Biochemist: The surface this nanobody covers is a mostly helical patch, with an adjoining loop, on the flagellar protein FliS from Balneolaceae.

The target sequence is: MLSPDKIYQQQSVLNSHPTKLVVKMYDLIAQNCYRENGEKVNALLSELIHYLNFDYDLSAQLFEIYRFCQQLAKESKFEEIIEVLNPLRETWEEVAQIELKNQAV

The starting nanobody is: QVQLVESGGGLVQAGGSLRLSCAASGFTINDFDMGWYRQAPGKEREFVAAIIWDDGITYYADSVKGRFTISRDNAKNTVYLQMNSLKPEDTAVYYCAVWDYRARPRGGPKIYWGQGTQVTVSS

A model of the two together, with the target as the first chain:
């Protein structure tokens, strides 16, 4: 399980994309899992992989998770994708709260 | 039986080039994601490059983008890492990797590793 503090300390994991966008992408993936739209699920996961900054160890772990979810989508195992990604979504949301705090002056 | 055998490492001057090869047996490489990692002394193994089986899209560590190219030759069941403009910081043991998503207990893919090949870049 990836910790929010570790992810925040490595803010370049997704090439500095806003954490709110990452949370939105996870929500879109879940949405399309419920609709059983495997093509859109695959495309959203590919977008996440594309933005990974692989100079960080965390990014290689995320790559493996996202590629695993893409294989699940090909097998129409959408509920398993949601189970894998939900804990990560919660972690990203906690990072987003840390970012909002740091923007407050 | 999954086997990965790296070759092509050696000693090279800074600015030089090497091509690493990873000969695979026990599976067909275009059915799996393939990649390269490296490990310098006293450091953790780090990602270098990957090529995904679906459509051959490639991913690289930022530190090697524009200098390294991963490719595959399906007829030879072999994955390559072309390393150009080598720097002393590239000195490491380079490992070939394969991600097997089919043999997945809950919690992710299984990774198989080669034995590694030493790359040494002198200044």
């Amino acid at each position: 399980m990836l910790s929010p503090d570790k992810i925040y300390q490595q803010q370049s994991v997704l090439n500095s994309h806003p954490t709110k966008l990452v949370v939105k992408m996870y929500d879109l993936i879940a949405q399309n899992c419920y609709r059983e739209n495997g093509e859109k699920v695959n495309a959203l996961l590919s977008e996440l992989i594309h933005y990974l900054n692989f100079d960080y160890d965390l990014s290689a772990q995320l790559f493996e998770i996202y590629r695993f979810c893409q294989q699940l989508a090909k097998e129409s195992k959408f509920e398993e994708i949601i189970e894998v990604l939900n804990p990560l979504r919660e972690t990203w949301e906690e990072v987003a709260q840390i970012e909002l705090k740091n923007q407050a002056v | 039986q999954v086997q990965l055998v790296e070759s092509g490492g050696g000693l090279v001057q800074a600015g030089g080039s090497l091509r690493l090869s990873c000969a695979a047996s026990g599976f067909t490489i275009n059915d799996f994601d393939m990649g390269w990692y490296r490990q310098a002394p006293g450091k953790e193994r780090e990602f270098v490059a990957a090529i995904i089986w679906d459509d051959g899209i490639t991913y690289y560590a930022d530190s090697v983008k524009g200098r390294f190219t991963i490719s595959r030759d399906n007829a030879k069941n072999t994955v390559y890492l072309q390393m150009n403009s080598l720097k002393p910081e590239d000195t490491a043991v380079y490992y070939c990797a394969v991600w097997d998503y089919r043999a997945r207990p809950r919690g992710g893919p299984k990774i198989y590793w080669g034995q590694g090949t030493q790359v040494t870049v002198s200044s």

What does that surface offer?

Structural biologist: Aromatic rings at target Phe54, Phe63 and Phe68, among charged residues such as Glu64, Arg67 and Lys74. All structures and binding changes here are computed, not measured. Numbering is sequential along each chain and follows no antibody scheme. Each mutant is compared with the template, the best design so far.

Biochemist: What does Y59R/R106K do? Binder Tyr59 in CDR2 rests against target Ile49, Phe54 and Phe63, while Arg106 in CDR3 has no stable partner.

Structural biologist: It gives a large predicted loss, and the binder cannot be placed reliably. Arginine probably suits that hydrophobic patch poorly, though the substitutions are not separated.

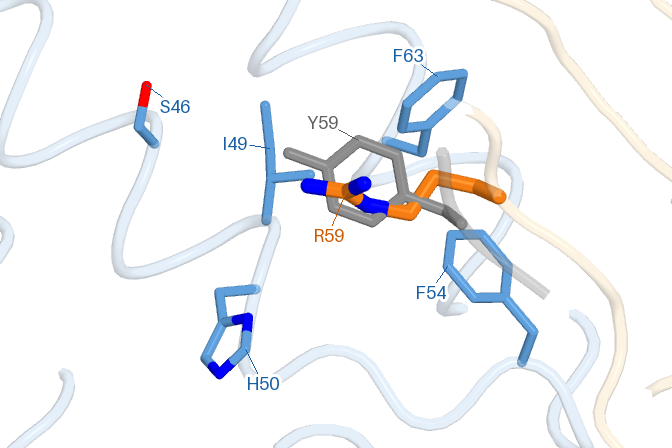
Y59R is shown with the old side chain gray, the new one orange, and target residues, including Ile49, Phe54 and Phe63, blue. In every panel, a dashed line is a polar contact in that particular model; some don't hold up in repeat predictions, and the text doesn't count them.

Biochemist: And Y101Q/R106L? In CDR3, Tyr101 lies against target Arg67, Phe68 and Gln71, while Arg106 is unengaged.

Structural biologist: Computed binding goes down. Gln101 keeps only Gln71, Leu106 finds no partner, and binder Trp53 loses target Lys74. The missing ring is the likelier cause.

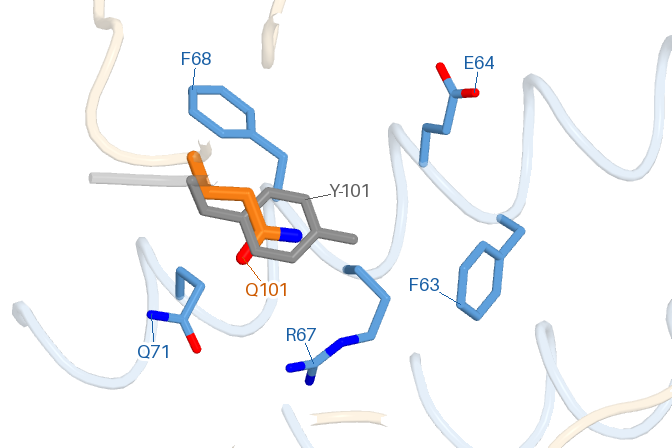
Y101Q is shown with target Arg67, Phe68 and Gln71.

Biochemist: D33Y/Y59F changes Asp33 in CDR1, which forms a salt bridge with target Arg67, and Tyr59 on the hydrophobic patch. What follows?

Structural biologist: A large predicted loss, with no dependable arrangement of the complex. Phenylalanine preserves the ring, so I suspect the removed charge, although the tyrosine hydroxyl could matter too.

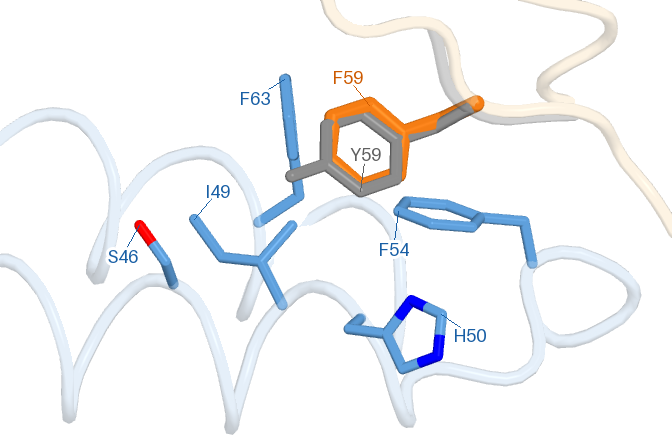
Y59F is laid onto the template's pose beside target Ile49, Phe54 and Phe63.

Biochemist: What about D54W/P109V? Asp54 in CDR2 pairs with target Arg67 and Lys74, and Pro109 in CDR3 touches target Glu64.

Structural biologist: That is expected to reduce affinity. Trp54 lies along target Arg67, Gln70, Gln71 and Lys74, and Val109 still touches Glu64, but binder Trp53 loses Lys74. The added packing apparently cannot replace the salt bridges.

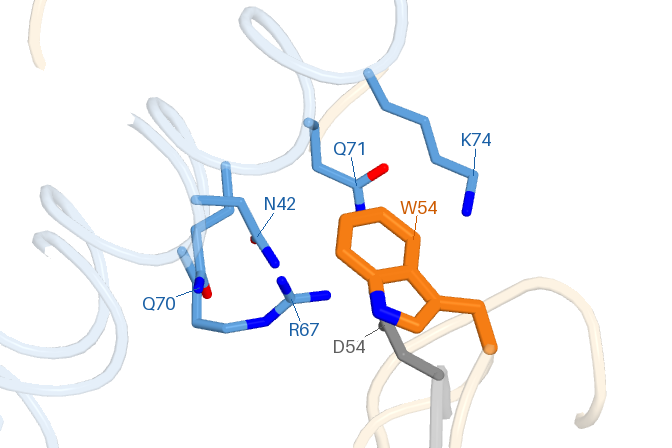
D54W is shown with target Arg67, Gln70, Gln71 and Lys74.

Biochemist: How does D33Y/A50D fare? Binder Asp33 pairs with target Arg67, and Ala50 in CDR2 sits against target Phe63.

Structural biologist: Computed binding goes down sharply, leaving no trustworthy pose. Removing a salt bridge and pressing a carboxylate against a ring could each be costly.

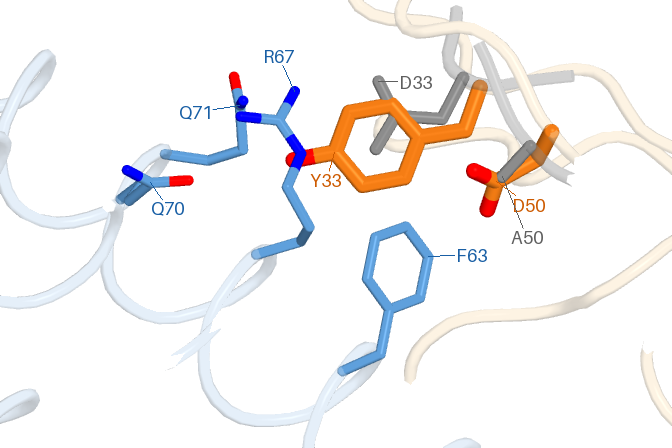
D33Y/A50D is laid onto the template's pose near target Phe63 and Arg67.

Biochemist: And A50K/Y101S, changing the alanine on target Phe63 and the tyrosine on target Arg67, Phe68 and Gln71?

Structural biologist: The predicted loss is large, and the binder's position is uncertain. Lysine may crowd the alanine's site, while serine offers little of tyrosine's packing surface.

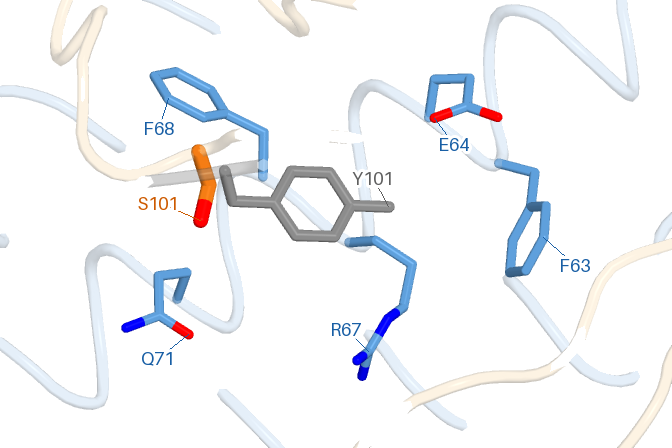
Y101S is shown with target Arg67, Phe68 and Gln71.

Biochemist: D33N/P109E replaces the aspartate paired with target Arg67 and the proline on target Glu64. What happens?

Structural biologist: It is expected to reduce affinity greatly, and no reliable pose emerges. Asparagine keeps the shape without the charge, and glutamate may repel Glu64. Either could be responsible.

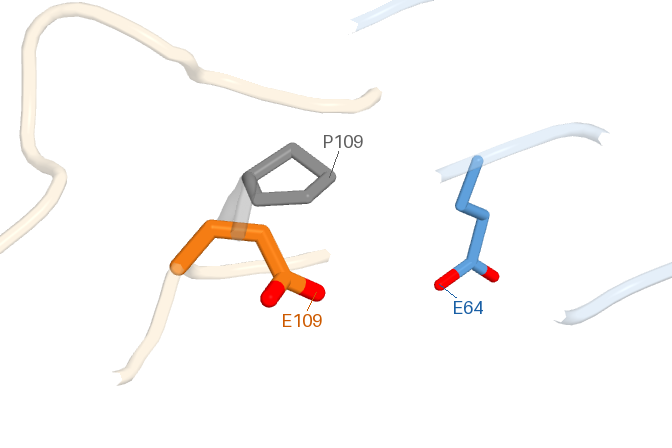
P109E is laid onto the template's pose beside target Glu64.

Biochemist: What of D33T/I52L? Binder Asp33 pairs with target Arg67, and Ile52 in CDR2 touches that arginine and target Phe63.

Structural biologist: Another large predicted loss without a settled pose. Every mutant lacking Asp33 behaves this way, which points to its charge, though none changes it alone.

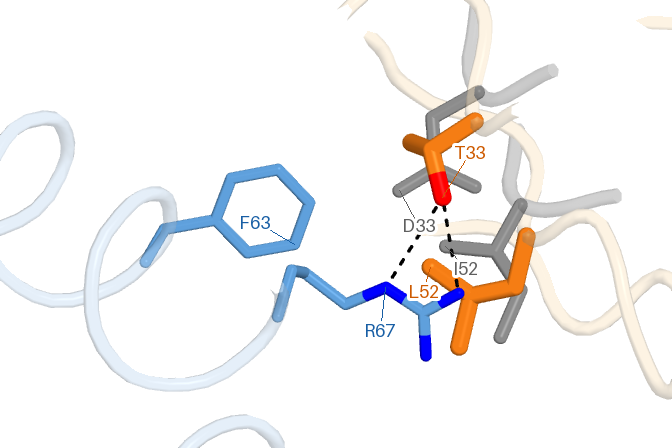
D33T/I52L is shown with target Phe63 and Arg67.

Biochemist: And P105R? Pro105 in CDR3 makes no lasting contact.

Structural biologist: Computed binding goes up, and this mutant becomes the template. Arg105 lies against target Phe68 and forms a salt bridge with Glu80, despite the nearby positive Lys77. Binder Asp54 also gains packing against target Lys74. The long, charged side chain probably extends the interface.

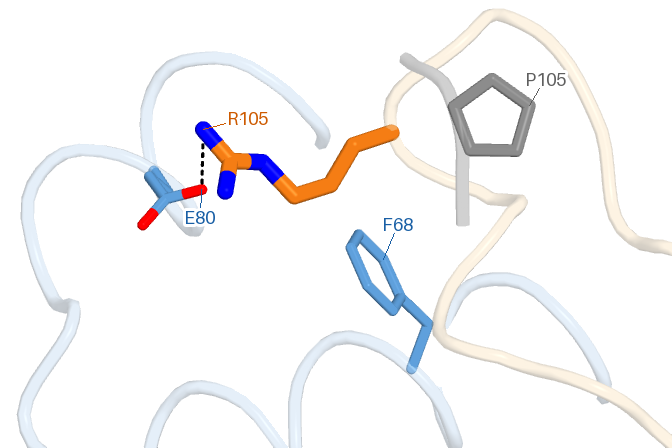
P105R is shown near target Phe68 and Glu80, with the old binder laid onto the new pose.

Biochemist: How about Y59I/W99Y? Binder Tyr59 covers target Ile49, Phe54 and Phe63. Trp99 in CDR3 touches target Phe63 and Glu64, hydrogen bonding to the latter.

Structural biologist: That brings a large predicted loss. Ile59 no longer reaches Ile49, and Tyr99 keeps the packing without the hydrogen bond. Binder Arg105 loses target Phe68 and Glu80, although binder Asp62 gains packing against target Asp55. The smaller side chains may seat the binder differently.

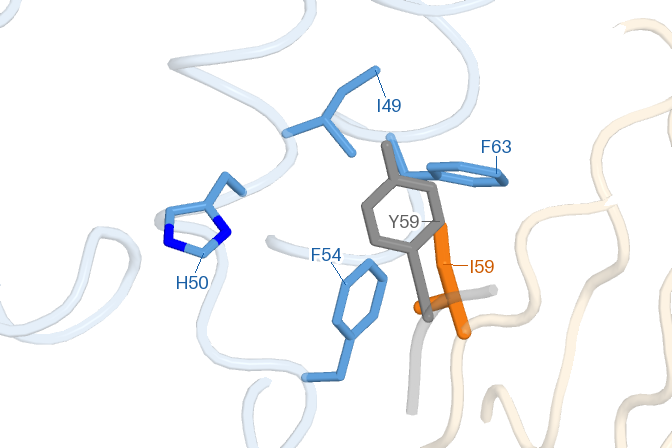
Y59I is shown with target Ile49, Phe54 and Phe63.

Biochemist: What does I52L/K110T do? Binder Ile52 touches target Phe63 and Arg67, and Lys110 in CDR3 has no regular partner.

Structural biologist: It is expected to enhance affinity, so both substitutions join P105R in the template. Leu52 keeps the same partners, and Thr110 hydrogen bonds to target Glu64. Meanwhile binder Trp53 loses target Gln71, and binder Asp54 loses its packing against Lys74. The new hydrogen bond may help, but neither substitution is isolated. Leucine's acceptance here also suggests that D33T drove the earlier loss.

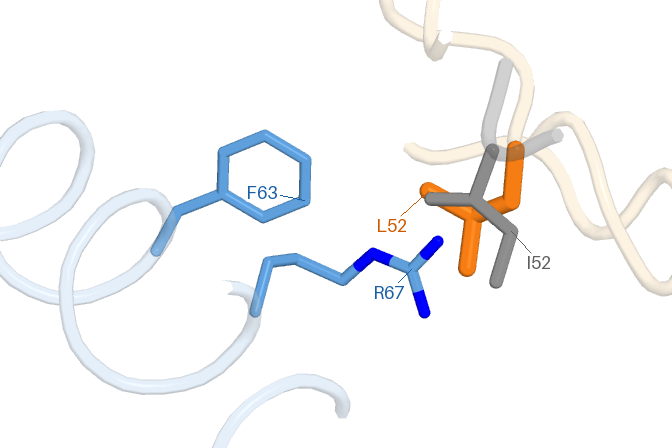
I52L is shown with target Phe63 and Arg67.

Biochemist: And R102D, where the CDR3 arginine only grazes target Gln71?

Structural biologist: Computed binding is about level, so the template stays. Asp102 sits near the similarly charged target Glu75, and binder Arg105 loses its bridge to Glu80. Those changes look unfavorable and do not explain the result.

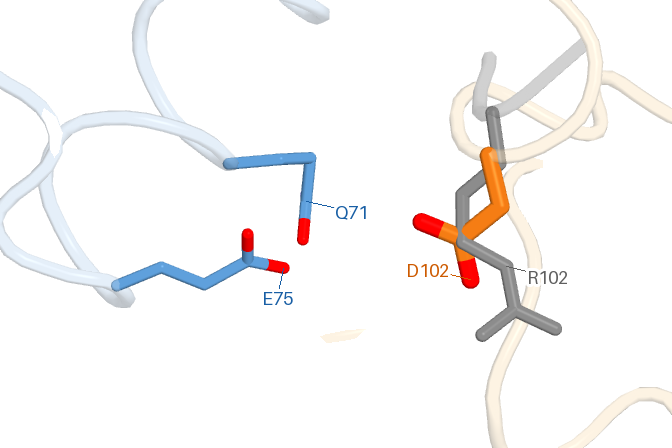
R102D is shown with target Gln71 and Glu75.

Biochemist: What about F32Y? Phe32 in CDR1 has no consistent contact with FliS.

Structural biologist: Predicted affinity is essentially unchanged, and the substitution is not kept. Tyr32 is also unengaged, so its hydroxyl presumably adds nothing.

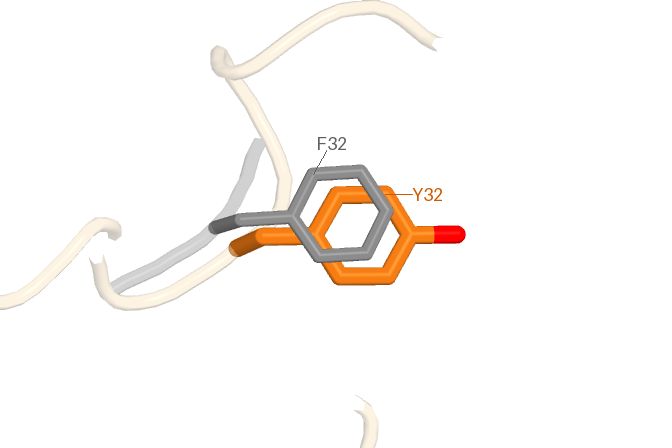
F32Y is shown with no target residue close enough to draw.

Biochemist: And D55S? The binder's Asp55, in CDR2, lacks a stable target partner.

Structural biologist: That is a predicted loss. Ser55 has no partner either, yet binder Arg105 loses its bridge to target Glu75 and its proximity to Lys77. Local contacts offer no explanation, so the effect may be indirect.

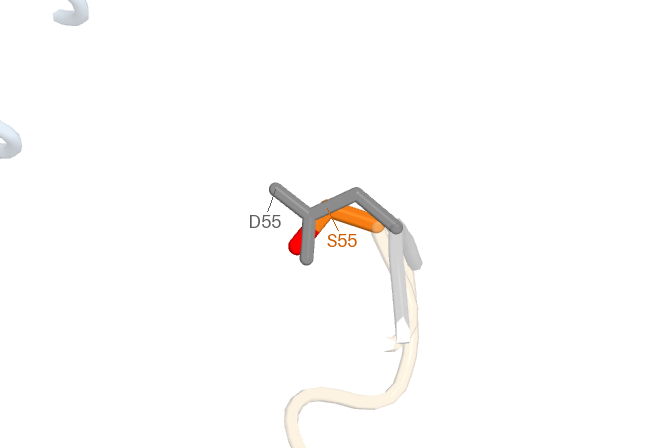
D55S is shown with no target residue within drawing range.

Biochemist: How does L52W fare, replacing the leucine against target Phe63 and Arg67?

Structural biologist: Computed binding goes down steeply, with no credible placement. Since isoleucine and leucine both fit, tryptophan is probably too bulky.

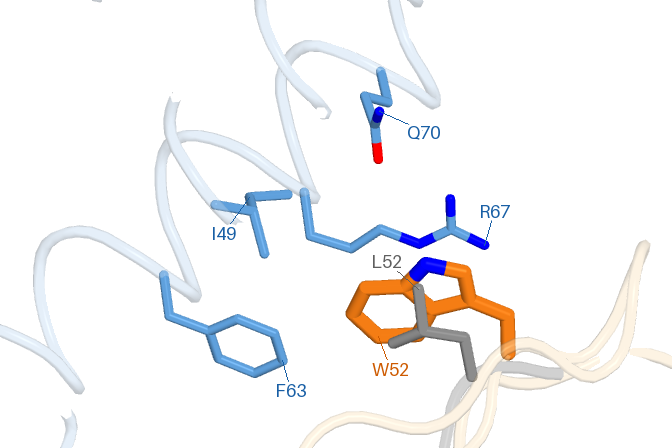
L52W is shown with target Ile49, Phe63, Arg67 and Gln70.

Biochemist: And N30S? Asn30 in CDR1 makes no persistent contact.

Structural biologist: No real change is predicted, and the template stands. Ser30 likewise stays unengaged, which probably explains it.

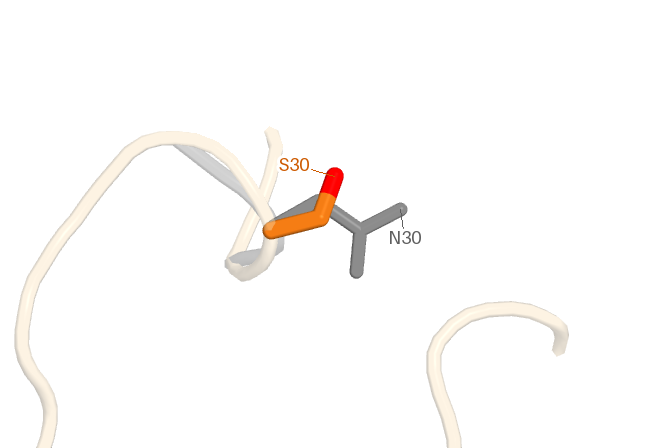
N30S is shown with no target residue near enough to draw.

Biochemist: Which design comes out best overall?

Structural biologist: The one carrying I52L/P105R/K110T, a predicted gain over the start, with moderate confidence in its modelled interface.

Its sequence is: QVQLVESGGGLVQAGGSLRLSCAASGFTINDFDMGWYRQAPGKEREFVAAILWDDGITYYADSVKGRFTISRDNAKNTVYLQMNSLKPEDTAVYYCAVWDYRARRRGGPTIYWGQGTQVTVSS

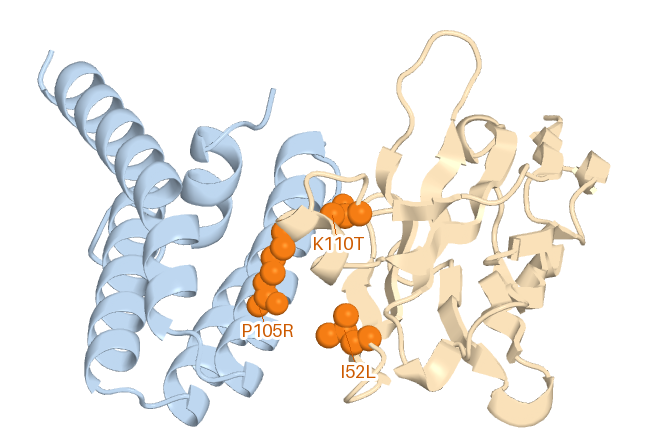
The whole final complex shows the target pale blue and the binder pale orange, with I52L/P105R/K110T as orange spheres.

Biochemist: So what does this target want from a binder?

Structural biologist: The predictions favor acidic residues at binder positions 33 and 54 facing target Arg67, with 54 also reaching Lys74. They favor aromatic side chains too: binder Tyr59 over target Ile49, Phe54 and Phe63, binder Trp99 on Phe63 and Glu64, and binder Tyr101 along Arg67 and Phe68. Against target Phe63, they prefer a small residue at binder position 50 and a medium aliphatic one at 52. Binder Arg105 adds reach to target Phe68, Glu75 and Glu80, and binder Thr110 offers Glu64 a hydrogen bond.

They argue against charges on the hydrophobic patch, tryptophan at 52, smaller replacements for those aromatics, and removing the binder's aspartates at 33, 54 or even 55, which has no steady partner on the target.